Student: The target is an alpha/beta hydrolase from Vibrio, possibly a single domain of it, with this sequence: MQRAMRLVRQLPLASHLSSIGVLGFSAGGHVAASLATSHALDIYPLQDEADRVSAKPDFCALMYPVISMNTDIAHMGSRAELLANLERESDLLRFSLEKQVTSDMPPCFLLHASDDTAVSVENSIVFWQALRQHEIATEMHLFEQGKHGFGIRDAQGLPVAAWPQLLSAWLQNLTEKARR

The binder is a nanobody, with this starting sequence: QVQLQESGGGLVQAGGSLRLSCAASGRTVSDLIMGWYRQAPGKEREFVATIFWGGGTVYADSVKGRFTISRDNAKNTVYLQMNSLKPEDTAVYYCAATDLDGGEIVFGDEGFMDYWGQGTQVTVSS

Co-folded model of the target and the binder:
Amino acid sequence: MQRAMRLVRQLPLASHLSSIGVLGFSAGGHVAASLATSHALDIYPLQDEADRVSAKPDFCALMYPVISMNTDIAHMGSRAELLANLERESDLLRFSLEKQVTSDMPPCFLLHASDDTAVSVENSIVFWQALRQHEIATEMHLFEQGKHGFGIRDAQGLPVAAWPQLLSAWLQNLTEKARR
Amino acid sequence: QVQLQESGGGLVQAGGSLRLSCAASGRTVSDLIMGWYRQAPGKEREFVATIFWGGGTVYADSVKGRFTISRDNAKNTVYLQMNSLKPEDTAVYYCAATDLDGGEIVFGDEGFMDYWGQGTQVTVSS
């Protein structure tokens, strides 16, 4: 949260800022995806009307991300934190990022484990569906096992340990396309 | 605690090449996302390049095709090979690193790196 707020506050000062891409995990995935949808300033209440669109990332990579605020699938801790900053609960739904996707989204990478009991895999699934509906270049990897927050160390010994290589390959493919 | 030491800076003529090194201690470079940033006089620090654990790389548009970031795990060192150098590449170059478990990372901004080196000066004469 704090790191993302600092980034958003720097956007008006860095009109030449090259926002190459974002990578986010868990609740940081919501921040990263918000930057990709150009909603970061509305979600993290900044008063500045600066050129936040100019800082939109060229790619968005999300690992076990918080996305939806639908109570059936939302991470309730993240939902509660956002709600504490709102006057009306109905305003919370605009922070359901699957509902904020536009055709102007950057290419996205999603990775999640189906046995995640902290952040439901449905967060990635609904986001993927929304991205596909808008024909956004999207790659998603779903694994049976990994739980939540596995990172590098806790992924060892499981098929999900392949995720850094999958992300690297995806980035290389994007870089080769852009270079062309 | 991670400590980063840059070396290899210097004076070079336009069109020349230079290789920067960033030696890490306290952690294995393969466990970190490593990158290079630079700060020209009177400007804010800007992103140059990042290398991921799997070897994937991301570059600022201004250096694509001229600069190459690489990693030598045996020496615990990250490199920046700079070719076709231009006077506008003159800056202090900083090595930076962050942990994967830090929540979010925004490439193209300085604000999300956890560890920084002291910097090495690169001066490109015209």

Where does it sit on the target?

Tutor: On a largely hydrophobic site that includes the strand from Val22 to Phe25 and the helix bearing Leu167, Ser168 and Leu171. The structures and binding effects here all come from computation, with nothing measured in a laboratory. The nanobody's CDR3 loop pairs with the strand through backbone hydrogen bonds, while its CDR2 loop lies against the helix. Numbering is sequential along each chain, without an antibody scheme. Each variant is compared with the best design so far, which we call the template.

Student: What does the replacement F107Y do in CDR3?

Tutor: It is predicted to weaken binding. The binder's Phe107 rests against target Gly21, Leu23 and Phe59, and its backbone bonds to Ile20 and Gly21 there. Tyrosine adds a hydroxyl that may lack a partner in this greasy patch, though the variant cannot be placed reliably.

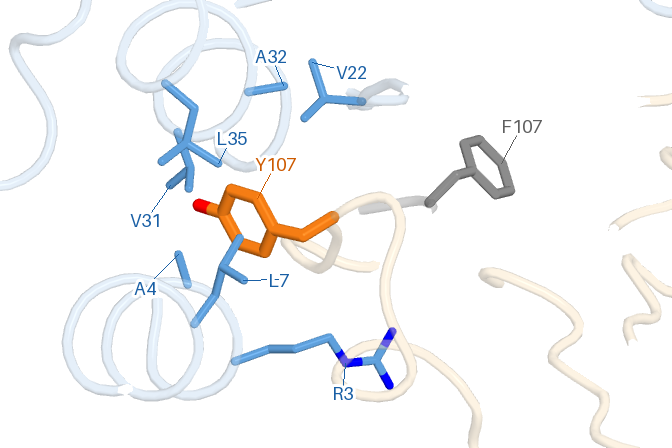
F107Y laid onto the template's pose near target Leu7, Val22 and Val31, with the old side chain gray, the new one orange and target residues blue. Only one of the repeated predictions is pictured each time, with dashes for its possible hydrogen bonds; the text follows the consensus of the predictions, so the two can differ.

Student: And D114I, further along that loop?

Tutor: This variant is predicted to bind more weakly. The binder's Asp114 has no consistent contact with the target, and the isoleucine variant's pose is uncertain, so the contacts do not explain the loss.

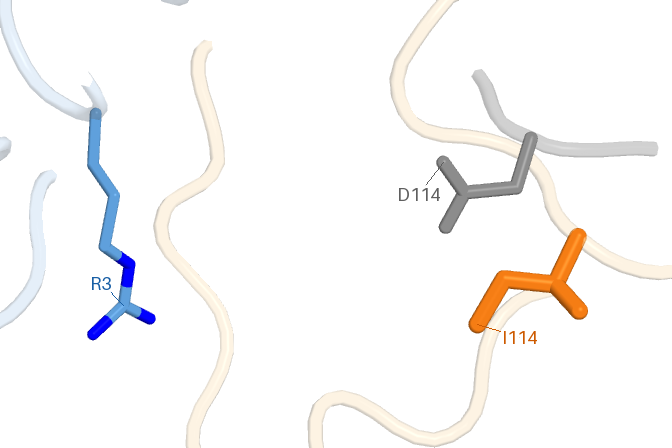
D114I, shown with target Arg3.

Student: How does I105L fare?

Tutor: Predicted binding is about the same. Leucine keeps the backbone hydrogen bond from binder position 105 to target Leu23 but loses isoleucine's packing against it. Elsewhere, binder Asp31 gains a salt bridge to target Arg153. The template keeps isoleucine.

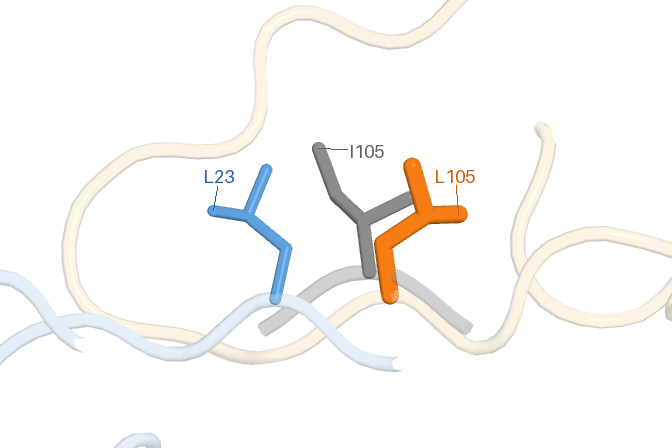
I105L beside target Leu23.

Student: What about E104D?

Tutor: It is predicted to weaken binding. The binder's Glu104 lies against target Arg3 and Gly28. Aspartate has the same charge on a chain one carbon shorter, so reach may matter, but there is no dependable pose to confirm that.

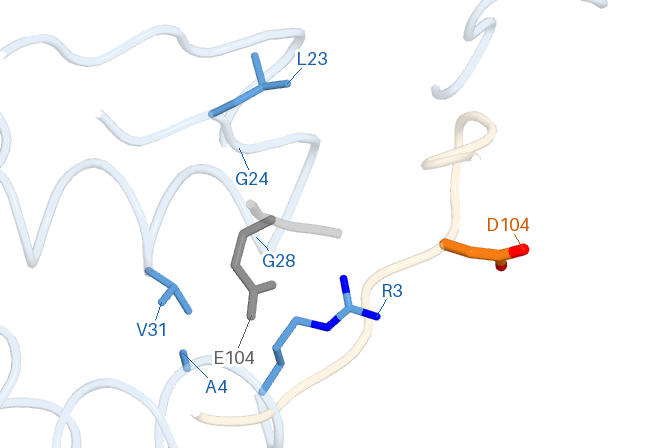
E104D laid onto the template's pose near target Arg3, Gly28 and Val31.

Student: What happens with G54Y in CDR2?

Tutor: The variant is predicted to bind more weakly. The backbone of binder Gly54 hydrogen-bonds to target Ser168. A side chain might crowd the helix or alter the loop's turn, although the variant's placement is unclear.

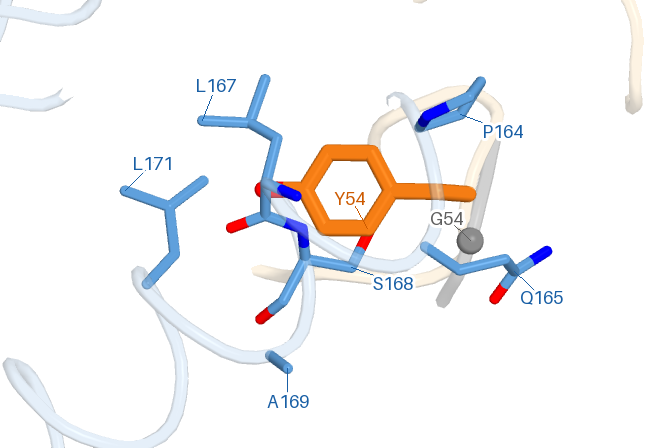
G54Y laid onto the template's pose near target Pro164, Gln165 and Ser168.

Student: And G111R in CDR3?

Tutor: This replacement is predicted to strengthen binding, and the variant becomes the template. Glycine has no lasting contact here, whereas arginine reaches target Pro12. Binder Phe112 also gains contact with target Leu11, and binder Asp31 forms a salt bridge with target Arg153. The long side chain plausibly helps settle CDR3 against the target's loop.

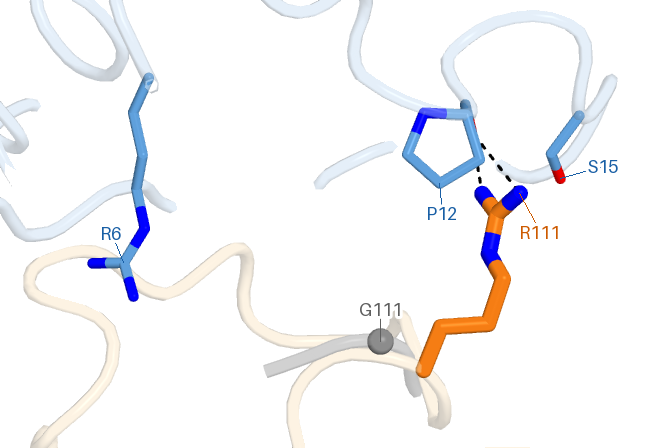
G111R with target Arg6, Pro12 and Ser15.

Student: What does G103Q do?

Tutor: It is predicted to weaken binding. The binder's Gly103 makes a backbone-to-backbone hydrogen bond with target Phe25, at one end of the strand pairing. Glutamine gives no trustworthy pose, so the fate of that bond is unknown.

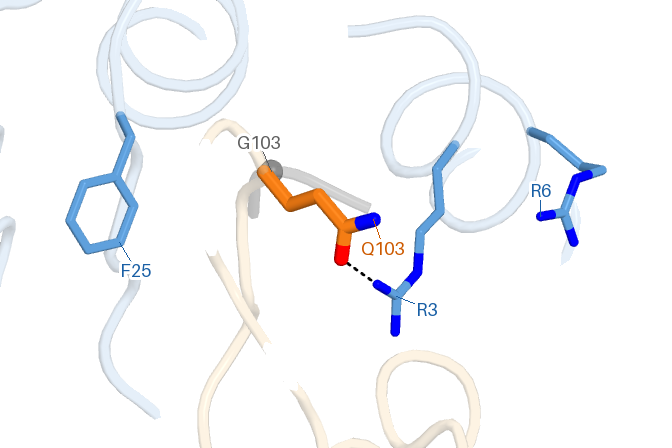
G103Q near target Arg3, Arg6 and Phe25.

Student: And a smaller side chain there, G103S?

Tutor: That variant is also predicted to bind more weakly. Its pose is too uncertain to show whether the bond to target Phe25 survives. Since serine is small, bulk alone seems an unlikely cause.

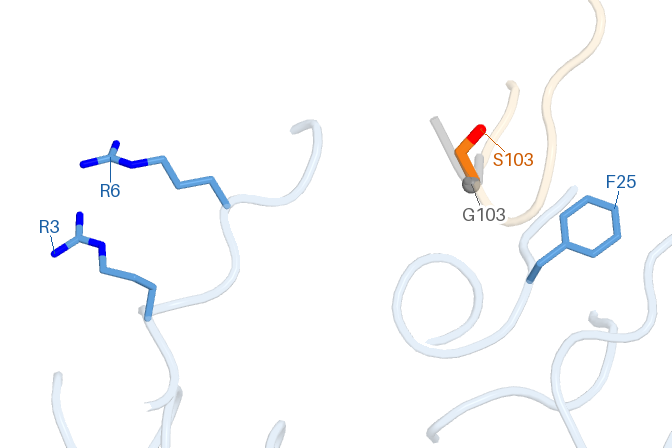
G103S near target Arg3, Arg6 and Phe25.

Student: What about G103L?

Tutor: Predicted binding is essentially unchanged. Leucine preserves the backbone bond to target Phe25, while binder Gly55 loses one to target Ser168. Glycine stays in the template, but it is not indispensable. Perhaps this position accepts a nonpolar side chain more readily than a polar one.

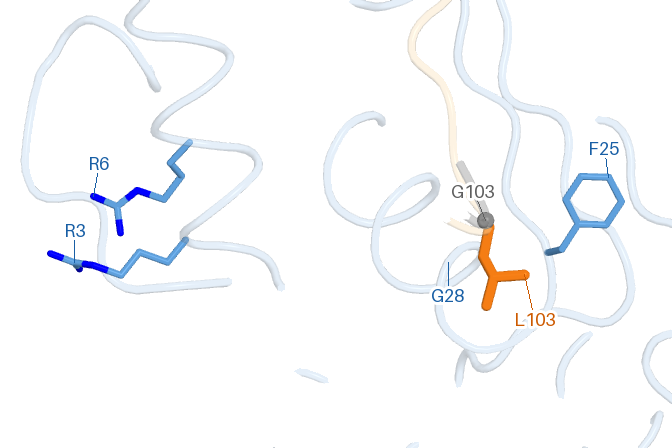
G103L with target Arg3, Phe25 and Gly28.

Student: How does E104Q compare?

Tutor: It is predicted to bind about as well as the template, which keeps glutamate. Both side chains lie against target Gly28 and Val31, and binder Phe107 adds packing with target Ile20. Glutamine has similar length but is neutral, suggesting that the charge is dispensable.

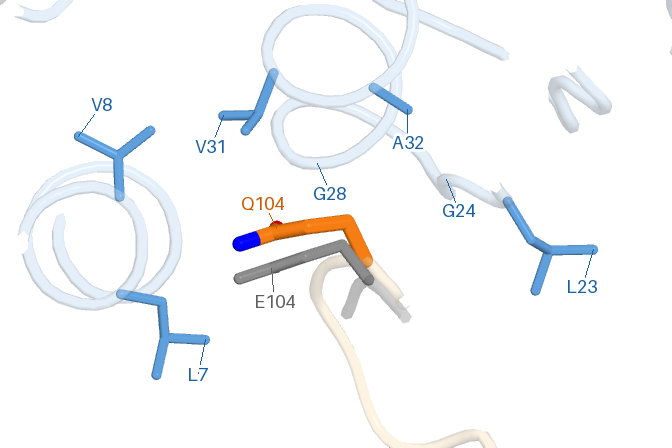
E104Q among target Leu7, Gly28 and Val31.

Student: What does G54N do?

Tutor: It is predicted to weaken binding greatly. The template's backbone bond to target Ser168 cannot be checked, because the variant has no reliable pose. Asparagine often substitutes for glycine in turns, so this spot may demand glycine's tiny size as well as its flexibility.

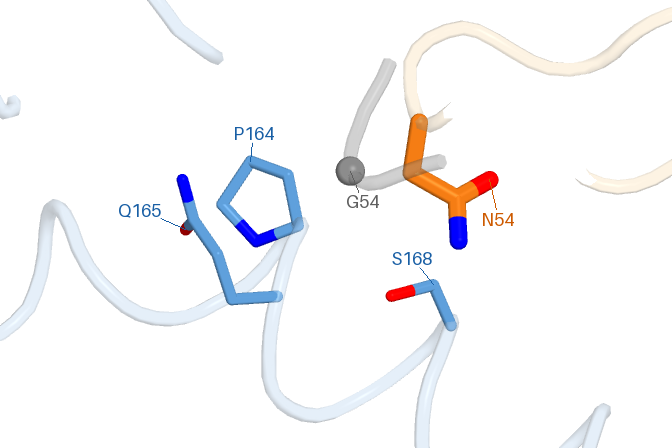
G54N beside target Pro164, Gln165 and Ser168.

Student: What about E104D on the template that carries Arg111?

Tutor: Here too it is predicted to bind more weakly. Aspartate keeps target Gly28, trades Val31 for Leu7 and Gly24, and hydrogen-bonds to the backbone of Phe25. The pose shifts: binder Trp53 gains target Pro164 but leaves Leu23, binder Phe52 leaves target Leu167, and binder Asp31 loses its salt bridge. The shorter side chain seems to find partners at a cost to the wider interface.

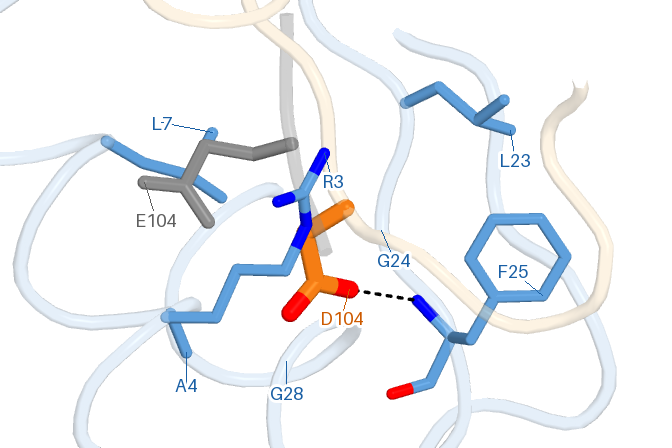
E104D with target Leu7, Gly24, Phe25 and Gly28.

Student: And G54W?

Tutor: Tryptophan is predicted to weaken binding. As with tyrosine and asparagine, no convincing pose emerges. All three results fit the idea that glycine lets the binder's backbone approach target Ser168 closely.

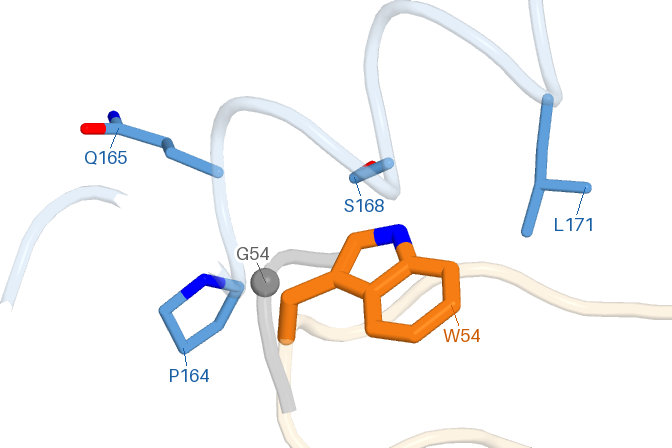
G54W near target Pro164, Ser168 and Leu171.

Student: What does D101N change in CDR3?

Tutor: It makes no appreciable difference to predicted binding. Neither aspartate nor asparagine holds a steady target contact in this comparison, and binder Leu100 loses its packing with target Leu23 at no evident cost. The template keeps Asp101.

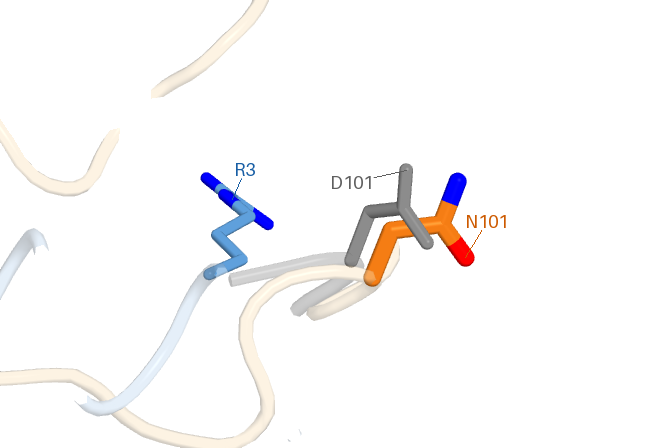
D101N, shown with target Arg3.

Student: How about T98V, at the start of CDR3?

Tutor: This variant is predicted to bind much more tightly and becomes the template. Neither threonine nor valine touches the target consistently. Target Leu23 gains contact with binder Phe52 and loses it with binder Leu100, which hardly explains so large an effect. Exchanging a hydroxyl for a methyl may improve the nanobody's own packing at the loop's base, but that is an inference.

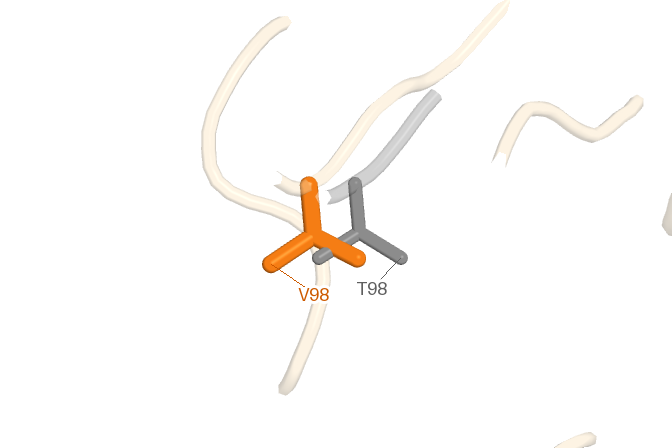
T98V, with no target residue close enough to be drawn.

Student: What happens with I105F?

Tutor: Predicted binding stays about level, so isoleucine remains. Like leucine, phenylalanine keeps the backbone bond to target Leu23 without packing against it. Binder Phe52 also leaves that leucine, while binder Trp53 gains contact with target Pro164 and a backbone bond to Ser168. The backbone appears to matter more here than the exact hydrophobic shape.

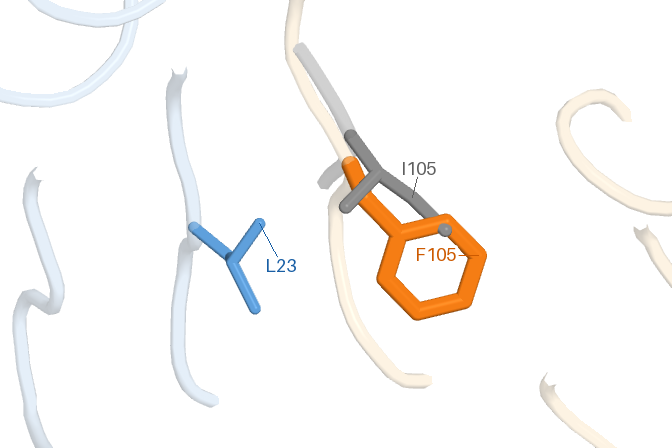
I105F beside target Leu23.

Student: And F52I in CDR2?

Tutor: It is predicted to strengthen binding and is carried into the template. Isoleucine keeps phenylalanine's contacts with target Leu167 and Leu171 but gives up Leu23. Binder Trp53 now reaches target Leu167, while binder Phe107 loses its backbone bond to target Ile20. A smaller hydrophobic side chain may let CDR2 fit the helix more snugly.

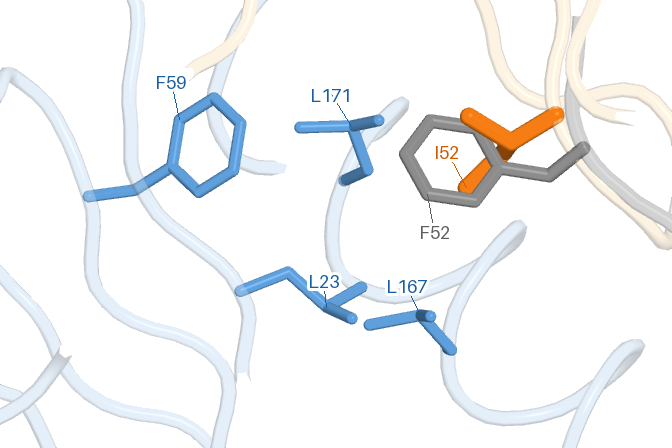
F52I among target Leu23, Phe59, Leu167 and Leu171.

Student: What does F107Q do?

Tutor: That variant is predicted to bind far more weakly. The template's Phe107 nestles against target Ile20, Gly21, Leu23 and Phe59, with a backbone bond to Gly21. Polar glutamine probably cannot stand in for the ring on this nonpolar surface, though its position is unresolved.

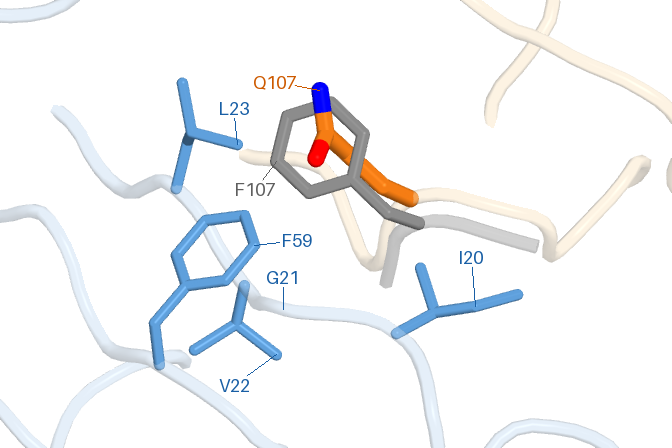
F107Q with target Ile20, Gly21, Leu23 and Phe59.

Student: Which design ranks highest overall?

Tutor: The one carrying G111R, T98V and F52I, which is predicted to bind much more tightly than the start, with a confidently modelled interface. Its sequence is: QVQLQESGGGLVQAGGSLRLSCAASGRTVSDLIMGWYRQAPGKEREFVATIIWGGGTVYADSVKGRFTISRDNAKNTVYLQMNSLKPEDTAVYYCAAVDLDGGEIVFGDERFMDYWGQGTQVTVSS

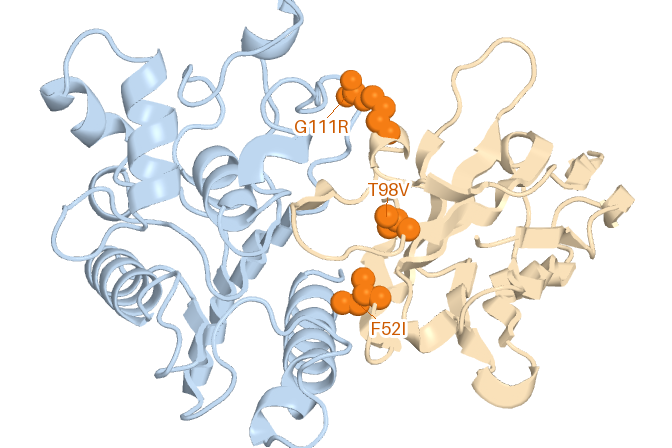
The whole final complex, with the target pale blue, the binder pale orange and the side chains from F52I, T98V and G111R as orange spheres.

Student: So what does this target want from a binder?

Tutor: The predictions favor backbone pairing surrounded by hydrophobic packing. Binder positions 103, 105 and 107 bond to the backbones of target Phe25, Leu23 and Gly21. Phenylalanine is preferred at 107, while 105 accepts isoleucine, leucine or phenylalanine, and 104 suits the length of glutamate or glutamine. In CDR2, Ile52, Trp53 and Val58 cover a nonpolar surface that includes target Leu167 and Leu171, and the backbones of binder Gly54 and Gly56 bond to target Ser168.

Around that core, the predictions favor binder Arg111 against target Pro12, and valine at binder position 98 despite its lack of target contact. Binder Asp99 and Asp101 form salt bridges with target Arg153 in the final model, though no variant establishes their value. The predictions argue against tyrosine or glutamine at binder position 107, aspartate at 104, serine or glutamine at 103, isoleucine at 114, and every replacement tried for Gly54.